User: The target is a CUB domain of human cubilin.

Target sequence: GNDNIVGTHGKVASPFWPENYPHNSNYQWTVNVNASHVVHGRILEMDIEEIQNCYYDKLRIYDGPSIHARLIGAYCGTQTESFSSTGNSLTFHFYSDSSISGKGFLLEWFAV

Starting nanobody, numbered sequentially: QVQLQESGGGSVQAGGSLKLSCAASGRTDGIRDMGWFRQAPGQDREFVATIFGDGGTGYADSVKGRFTISRDNAKNTGYLQMNSLKPEDTAVYYCAAEVRDEYYGGYYDLYWGQGTQVTVSS

Computed backbone of the complex, before any changes:
């Protein structure tokens, strides 16, 4: 799935949060804020299957309006992190395979 | 703000088929994803199938090839066609839907139906 988000604040979560995320998830969210602001966010909860340094299930965060932008990081396990864009856009990409799943993730974001 | 009502459950012999329906009512314009979960006695609720807002689908390994999820957006109704049923498919089946949250951009609230019993006898 694909979500294009415009606003000043919000949350993003794995599909069916707080239930375990479904197998074969492939979801992108792009947050766009006012051109004079950046996007700041933090991962509030994470329980994503951690195998081989997040090779299978992961949340990726990109500094820009698509997955072609600079990768800020890839996250799984129980990580909680803060992150910021350098421009007015940030992209999240959640991927899961057909194996064991967890609760997923919940994050919040703000225009700052 | 969204209500989900399952139907189509019942008893069937192993190898048989059933079709579950999930009718959504209320503020249905915000529904993105629909899915089916199941819970057998003494077990945790488990994922069965999802149909995403873009039409993509996902299945648990245990039902892949036997179950087919679909939806009719005009009727705000999701479906689960269950073929080649096995006794281990016996469970209460729950419909779930994600509905756009009006306060948090990017967030979806999870709603559940009351469940419908499926019993597969050997």
């Amino acid at each position: 799935g694909n979500d294009n988000i415009v606003g000043t604040h919000g949350k993003v979560a794995s599909p069916f949060w707080p239930e375990n995320y479904p197998h074969n998830s492939n979801y992108q969210w792009t947050v766009n804020v006012n051109a004079s602001h950046v996007v700041h966010g933090r991962i509030l909860e994470m329980d994503i299957e951690e195998i081989q340094n997040c090779y299978y299930d992961k949340l990726r965060i990109y500094d820009g309006p698509s997955i072609h932008a600079r990768l800020i990081g890839a996250y799984c396990g129980t990580q909680t992190e803060s992150f910021s864009s350098t421009g007015n856009s940030l992209t999240f990409h959640f991927y899961s395979d057909s194996s064991i799943s967890g609760k997923g993730f919940l994050l919040e974001w703000f225009a700052v | 703000q969204v209500q989900l009502q399952e139907s189509g459950g019942g008893s069937v012999q192993a190898g048989g088929s059933l079709k579950l329906s999930c009718a959504a009512s209320g503020r249905t314009d915000g529904i993105r994803d629909m899915g089916w979960f199941r819970q057998a006695p003494g077990q945790d609720r488990e994922f069965v199938a999802t149909i995403f807002g873009d039409g993509g689908t996902g299945y648990a390994d245990s039902v892949k090839g036997r179950f087919t999820i679909s939806r009719d957006n005009a009727k705000n109704t999701g479906y689960l066609q269950m073929n080649s049923l096995k006794p281990e498919d016996t469970a209460v089946y729950y419909c779930a839907a994600e509905v756009r949250d009006e306060y948090y951009g990017g967030y979806y609230d999870l709603y559940w139906g009351q469940g419908t019993q499926v019993t597969v006898s050997s």

Nothing here comes from a binding experiment: all structures and outcomes are predictions.

Does D33F favor or disfavor binding? The binder's D33, in CDR1, rests against target F16 and Y27 and hydrogen-bonds to Y27.

Model: It is predicted to disfavor binding. Phenylalanine touches target P15, F16 and Y27 but cannot make the hydrogen bond, and binder F52 loses contact with target P22 and Y27. The ring probably disturbs its neighbors.

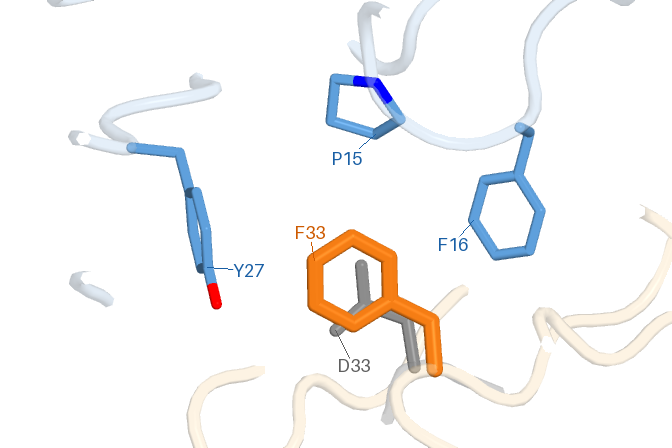
D33F beside target P15, F16 and Y27, with the old side chain gray, the new one orange and the target blue. Only one of the repeated predictions is pictured each time, with dashes for its possible hydrogen bonds; the text goes by what most predictions agree on, which may be fewer bonds.

User: Is R32D worth it? R32, also in CDR1, forms a salt bridge with target D3, and touches and hydrogen-bonds to target Y27.

Model: Probably not; predicted binding falls sharply. No reliable bound arrangement emerges. Putting a negative charge near target D3 likely turns attraction into repulsion.

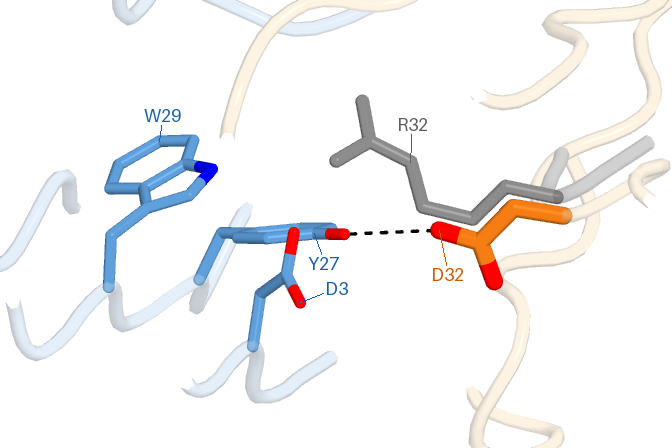
R32D with target D3, Y27 and W29.

User: And R32Y, replacing that same partner of target D3 and Y27: keep, cut or indifferent?

Model: Cut; predicted binding worsens. Tyrosine only grazes target G1, N2 and Y27, and binder G105 loses its backbone bond to target H9. Giving up the salt bridge without a replacement may be the cost.

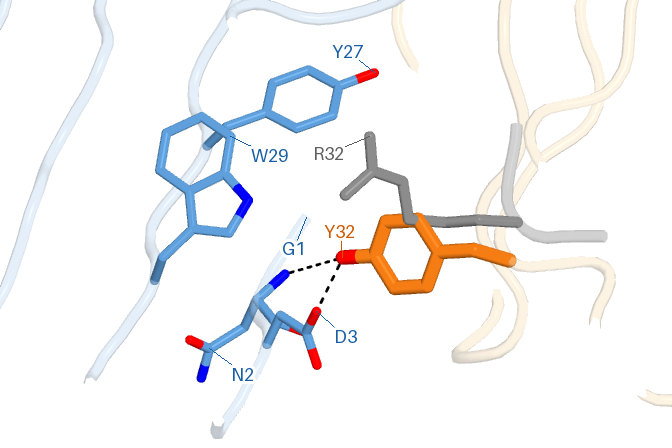
R32Y with target G1, N2, D3, Y27 and W29.

User: Is G58N a gain-of-binding variant? G58, in CDR2, just brushes target H23.

Model: Yes, it is predicted to gain binding and becomes the best design so far. Asparagine hydrogen-bonds to the backbone of target H23, which glycine has no side chain to do. That seems to outweigh some lost packing elsewhere.

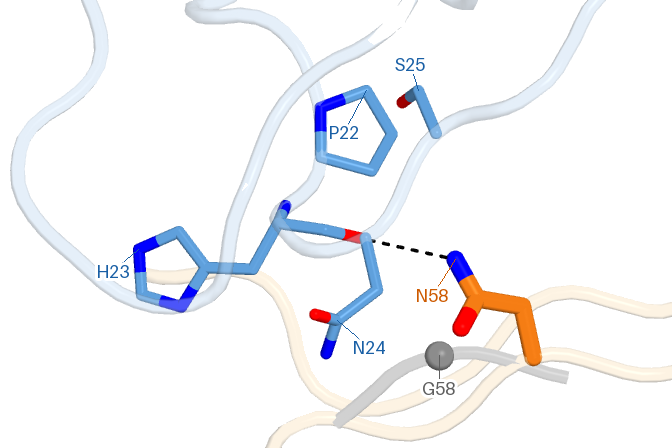
G58N with target P22, H23, N24 and S25.

User: Does adding T50I beat the best design so far? T50, in CDR2, lies against target F16.

Model: No, it is predicted to be a poorer binder. Isoleucine still meets F16, and binder F47 joins it, but binder A96 loses touch with that ring. The larger side chain may rearrange an already snug site.

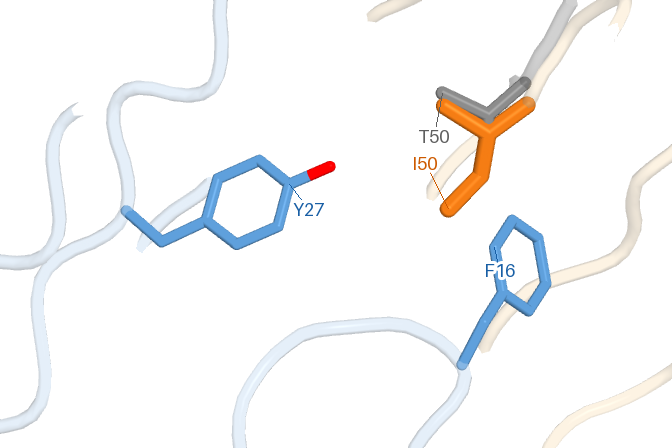
T50I with target F16 and Y27.

User: Does D33G/Y103W/Y108K/L110F hold the target more tightly? D33 hydrogen-bonds to target Y27. In CDR3, Y103 touches target H9 and bonds to it through its own backbone, Y108 skims target D3, and L110 leans on target F16.

Model: Seemingly not; its predicted grip loosens greatly. The complex is too uncertain to read contacts from. Glycine removes the side chain that bonded to target Y27, but no single mutation can be blamed.

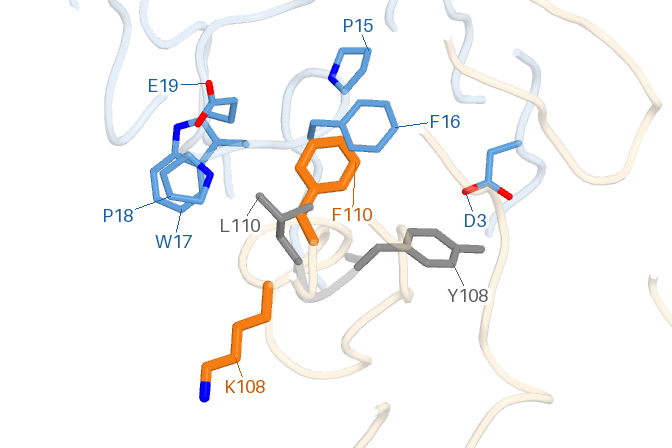
L110F and Y108K laid onto the earlier design's pose, with target D3 and P15 through E19.

User: Comment on N58A/G105S/G106P/L110K. N58 bonds to the backbone of target H23. In CDR3, G105's backbone bonds to target H9, K11 and W109, G106 grazes target D3, I5, K11 and V12, and L110 touches target F16.

Model: It is predicted to disfavor binding strongly, leaving no dependable placement on the target. Proline could distort CDR3, lysine brings charge to an aromatic contact, and alanine cannot make N58's bond. Their effects cannot be separated.

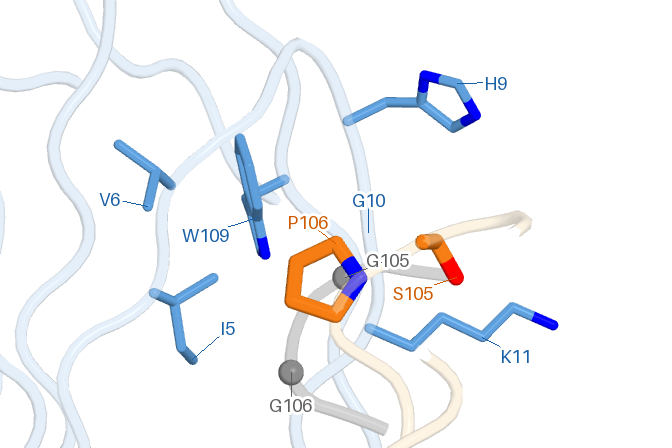
G106P and G105S with target I5, V6, H9, G10, K11 and W109.

User: Is E98T/Y103R/G105S/G106S worth trying? All are in CDR3. E98 touches target F16 and bonds to its backbone, Y103 and G105 make their backbone bonds around target H9, and G106 lightly contacts the target strands.

Model: Probably not; binding is predicted to fall. S106 gains hydrogen bonds to target K11 and W109, but those from positions 98, 103 and 105 vanish, as does binder Y107's bond to K11. The new bonds apparently cannot make up for the loop's original pairing.

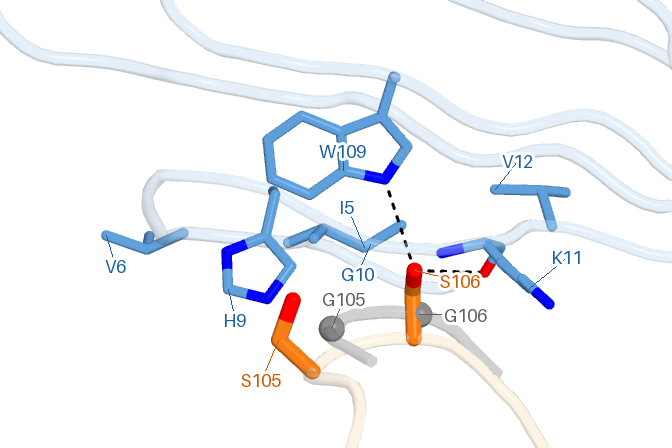
G105S and G106S with target I5, V6, H9 through V12, and W109.

User: Give me a call on Y107Q. This CDR3 tyrosine pairs backbones with target K11 and lies against target K11, A13, W17 and L106.

Model: Cut; predicted binding is far worse. Glutamine keeps the backbone bond but loses the packing, and binder Y103 and G105 lose bonds to target H9 and W109. The ring probably anchors the loop on this largely nonpolar patch.

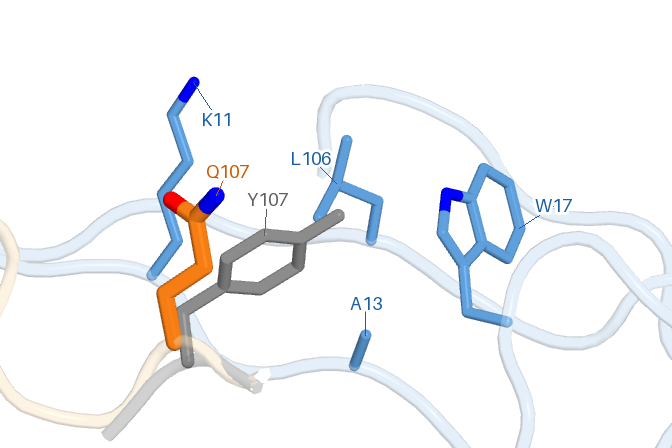
Y107Q with target K11, A13, W17 and L106.

User: Should G35N/F52Y/Y104R/Y107T count as gaining binding? G35, in CDR1, brushes target F16, and F52, in CDR2, meets target Y27. In CDR3, Y104 covers target G10 and K11, and Y107 fills the patch beside them.

Model: No, a large loss is predicted, with no trustworthy complex. Removing the Y107 ring is a plausible cause, given Y107Q, though the other mutations may contribute.

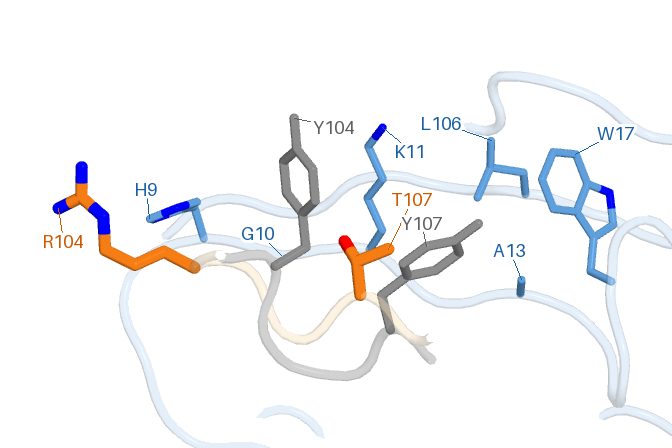
Y107T and Y104R laid onto the earlier design's pose, with target H9, G10, K11, A13, W17 and L106.

User: Is the G106N version a better binder? G106 makes only glancing contact with target D3, I5, K11 and V12.

Model: No, it is predicted to be much poorer. Asparagine touches target I5 and bonds to the backbone of target N4, but binder Y103 and G105 lose their backbone bonds to target H9, and G105 also to K11. Glycine's small size or flexibility likely lets the loop lie against that strand.

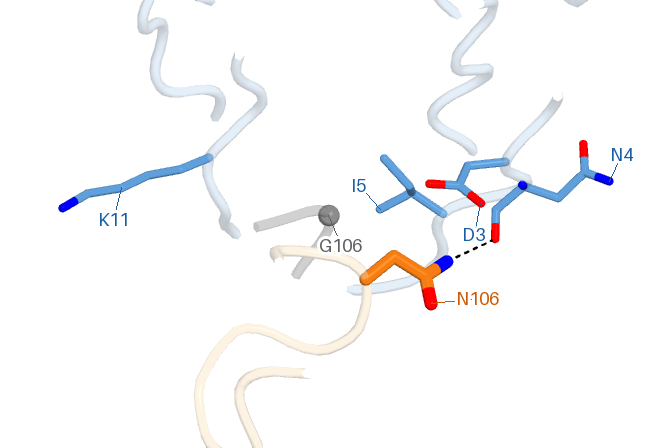
G106N with target D3, N4, I5 and K11.

User: Does G105A grip more tightly? G105's backbone bonds to target H9, K11 and W109.

Model: Seemingly yes; predicted binding improves, making this the best design so far. Alanine gives up the H9 bond, keeps the others and nestles against W109, while binder D61 gains a bond to target S98. A methyl group seems small enough to add nonpolar contact without dislodging the loop.

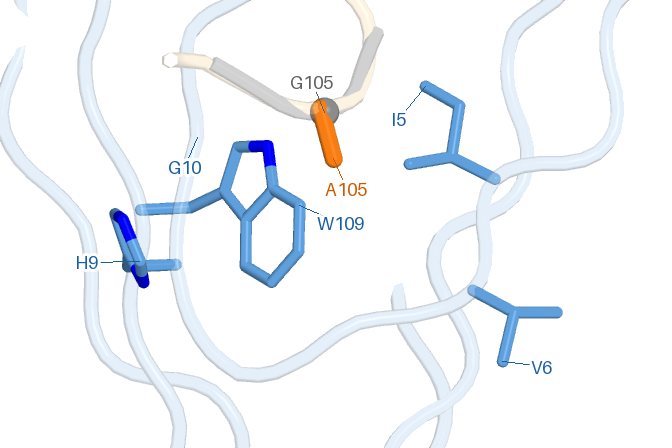
G105A with target I5, V6, H9, G10 and W109.

User: How does Y107I affect binding? Y107 still pairs with target K11 and touches target A13, W17 and L106.

Model: It is predicted to disfavor binding heavily. Isoleucine reaches only target K11 and V12, the backbone bond goes, and binder Y104 and A105 lose their packing. Being hydrophobic appears insufficient here; the ring's reach and flat shape probably matter.

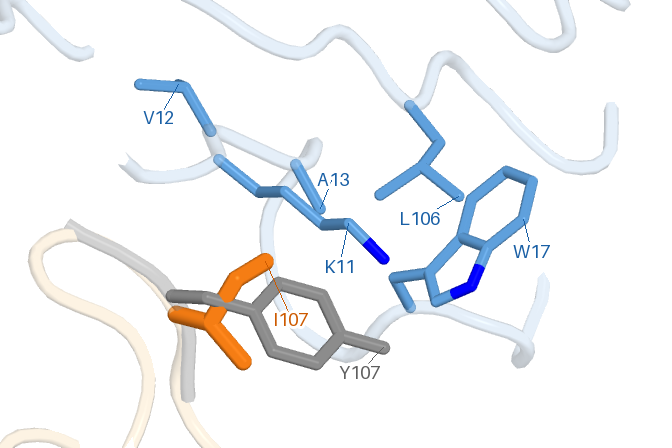
Y107I with target K11, V12, A13, W17 and L106.

User: Would A96R be worthwhile? A96, at the base of CDR3, touches target F16.

Model: Probably not; a steep drop in binding is predicted. Arginine still touches F16, but binder N58 and D61 lose their bonds to target H23, N24 and S98. A long, charged side chain may shift the whole binder.

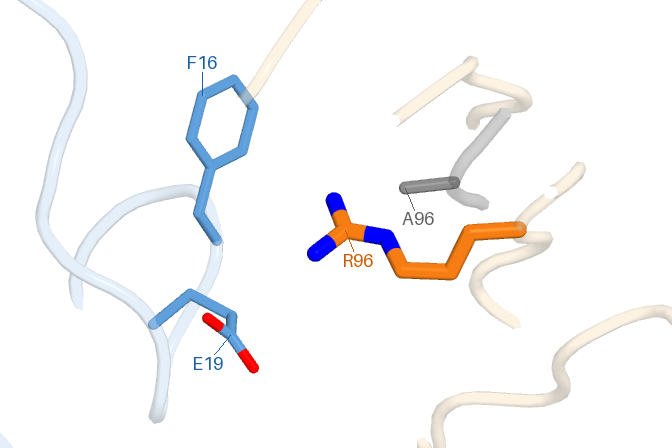
A96R with target F16 and E19.

User: Keep, cut or indifferent on Y104W? Y104 lies over target G10 and K11.

Model: Indifferent; predicted binding is about flat, so Y104 stays. Tryptophan keeps those contacts and extends to target H9 and F110. Either ring seems to serve, and more contact brings no clear benefit.

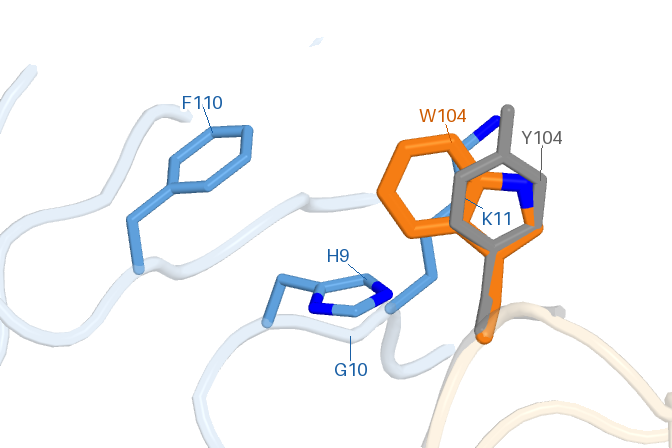
Y104W with target H9, G10, K11 and F110.

User: Does R32N/F52M/E102R/Y108M gain binding? R32 forms the salt bridge with target D3, and F52 touches target G1 and Y27. In CDR3, E102 has no stable contact and Y108 skims target D3.

Model: Yes, a gain is predicted, and it becomes the best design so far. M52 stays against target Y27, M108 grazes target D3, and N32 and R102 make no lasting contact. Binder R100 now forms the salt bridge with D3, which may explain why losing R32 is tolerated here. No one mutation can take the credit.

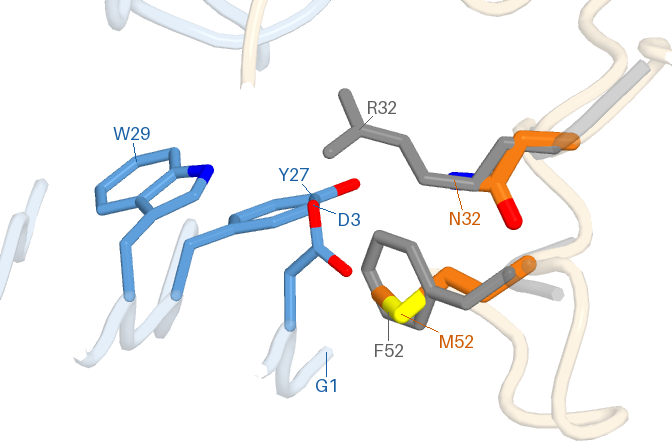
F52M and R32N with target G1, D3, Y27 and W29.

User: Is A96L better than the best design so far? A96 still sits against target F16.

Model: No, it is predicted to bind less well. Leucine also touches F16, and the contacts do not explain the drop. Together with A96R, it suggests limited room.

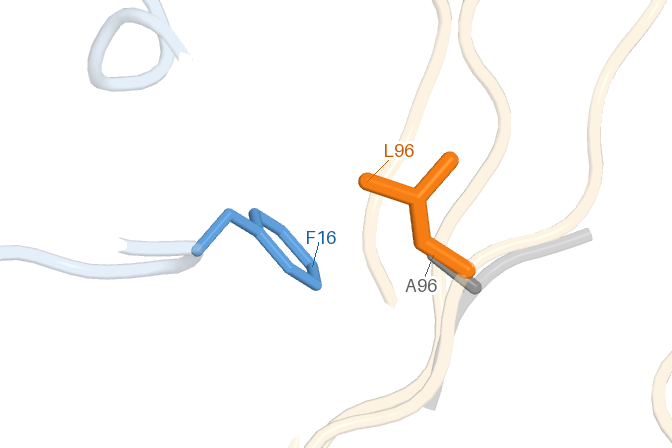
A96L with target F16.

User: Which design is best overall, and what does this target want?

Model: The best carries R32N/F52M/G58N/E102R/G105A/Y108M. It is predicted to bind far better than the start, with a confidently modelled interface.

Final sequence: QVQLQESGGGSVQAGGSLKLSCAASGRTDGINDMGWFRQAPGQDREFVATIMGDGGTNYADSVKGRFTISRDNAKNTGYLQMNSLKPEDTAVYYCAAEVRDRYYAGYMDLYWGQGTQVTVSS

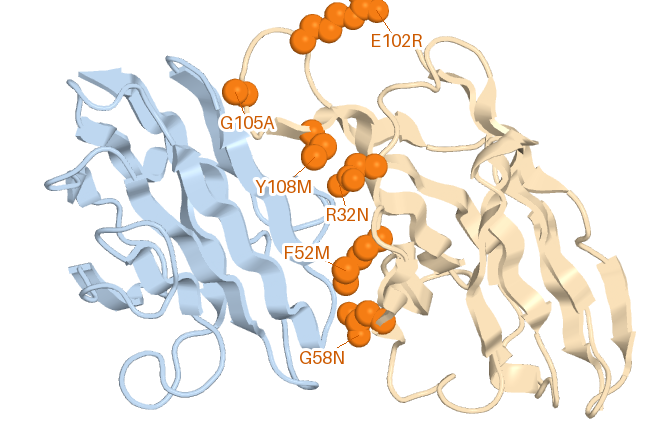
The whole final complex, with the target pale blue, the binder pale orange and side chains that differ from the start as orange spheres.

The predictions favor a CDR3 whose backbone pairs with the target strand at K11. That goes with an aromatic ring at binder position 104, alanine at 105 against target W109, glycine at 106, and above all tyrosine at 107 across target A13, W17 and L106.

Target F16 is surrounded by binder F37, T50, A96, E98 and L110, and the predictions favor keeping 50 and 96 small. They also favor polar partners around that site: binder D33 for target Y27, N58 for the backbone of target H23, and an arginine, at 32 or 100, for target D3. Framework R45 pairs with target E19, though it was never varied.

They disfavor an acid at binder position 32, added bulk at 33, 50, 96 or 106, removing the ring at 107, and new contacts that come at the expense of CDR3's backbone pairing.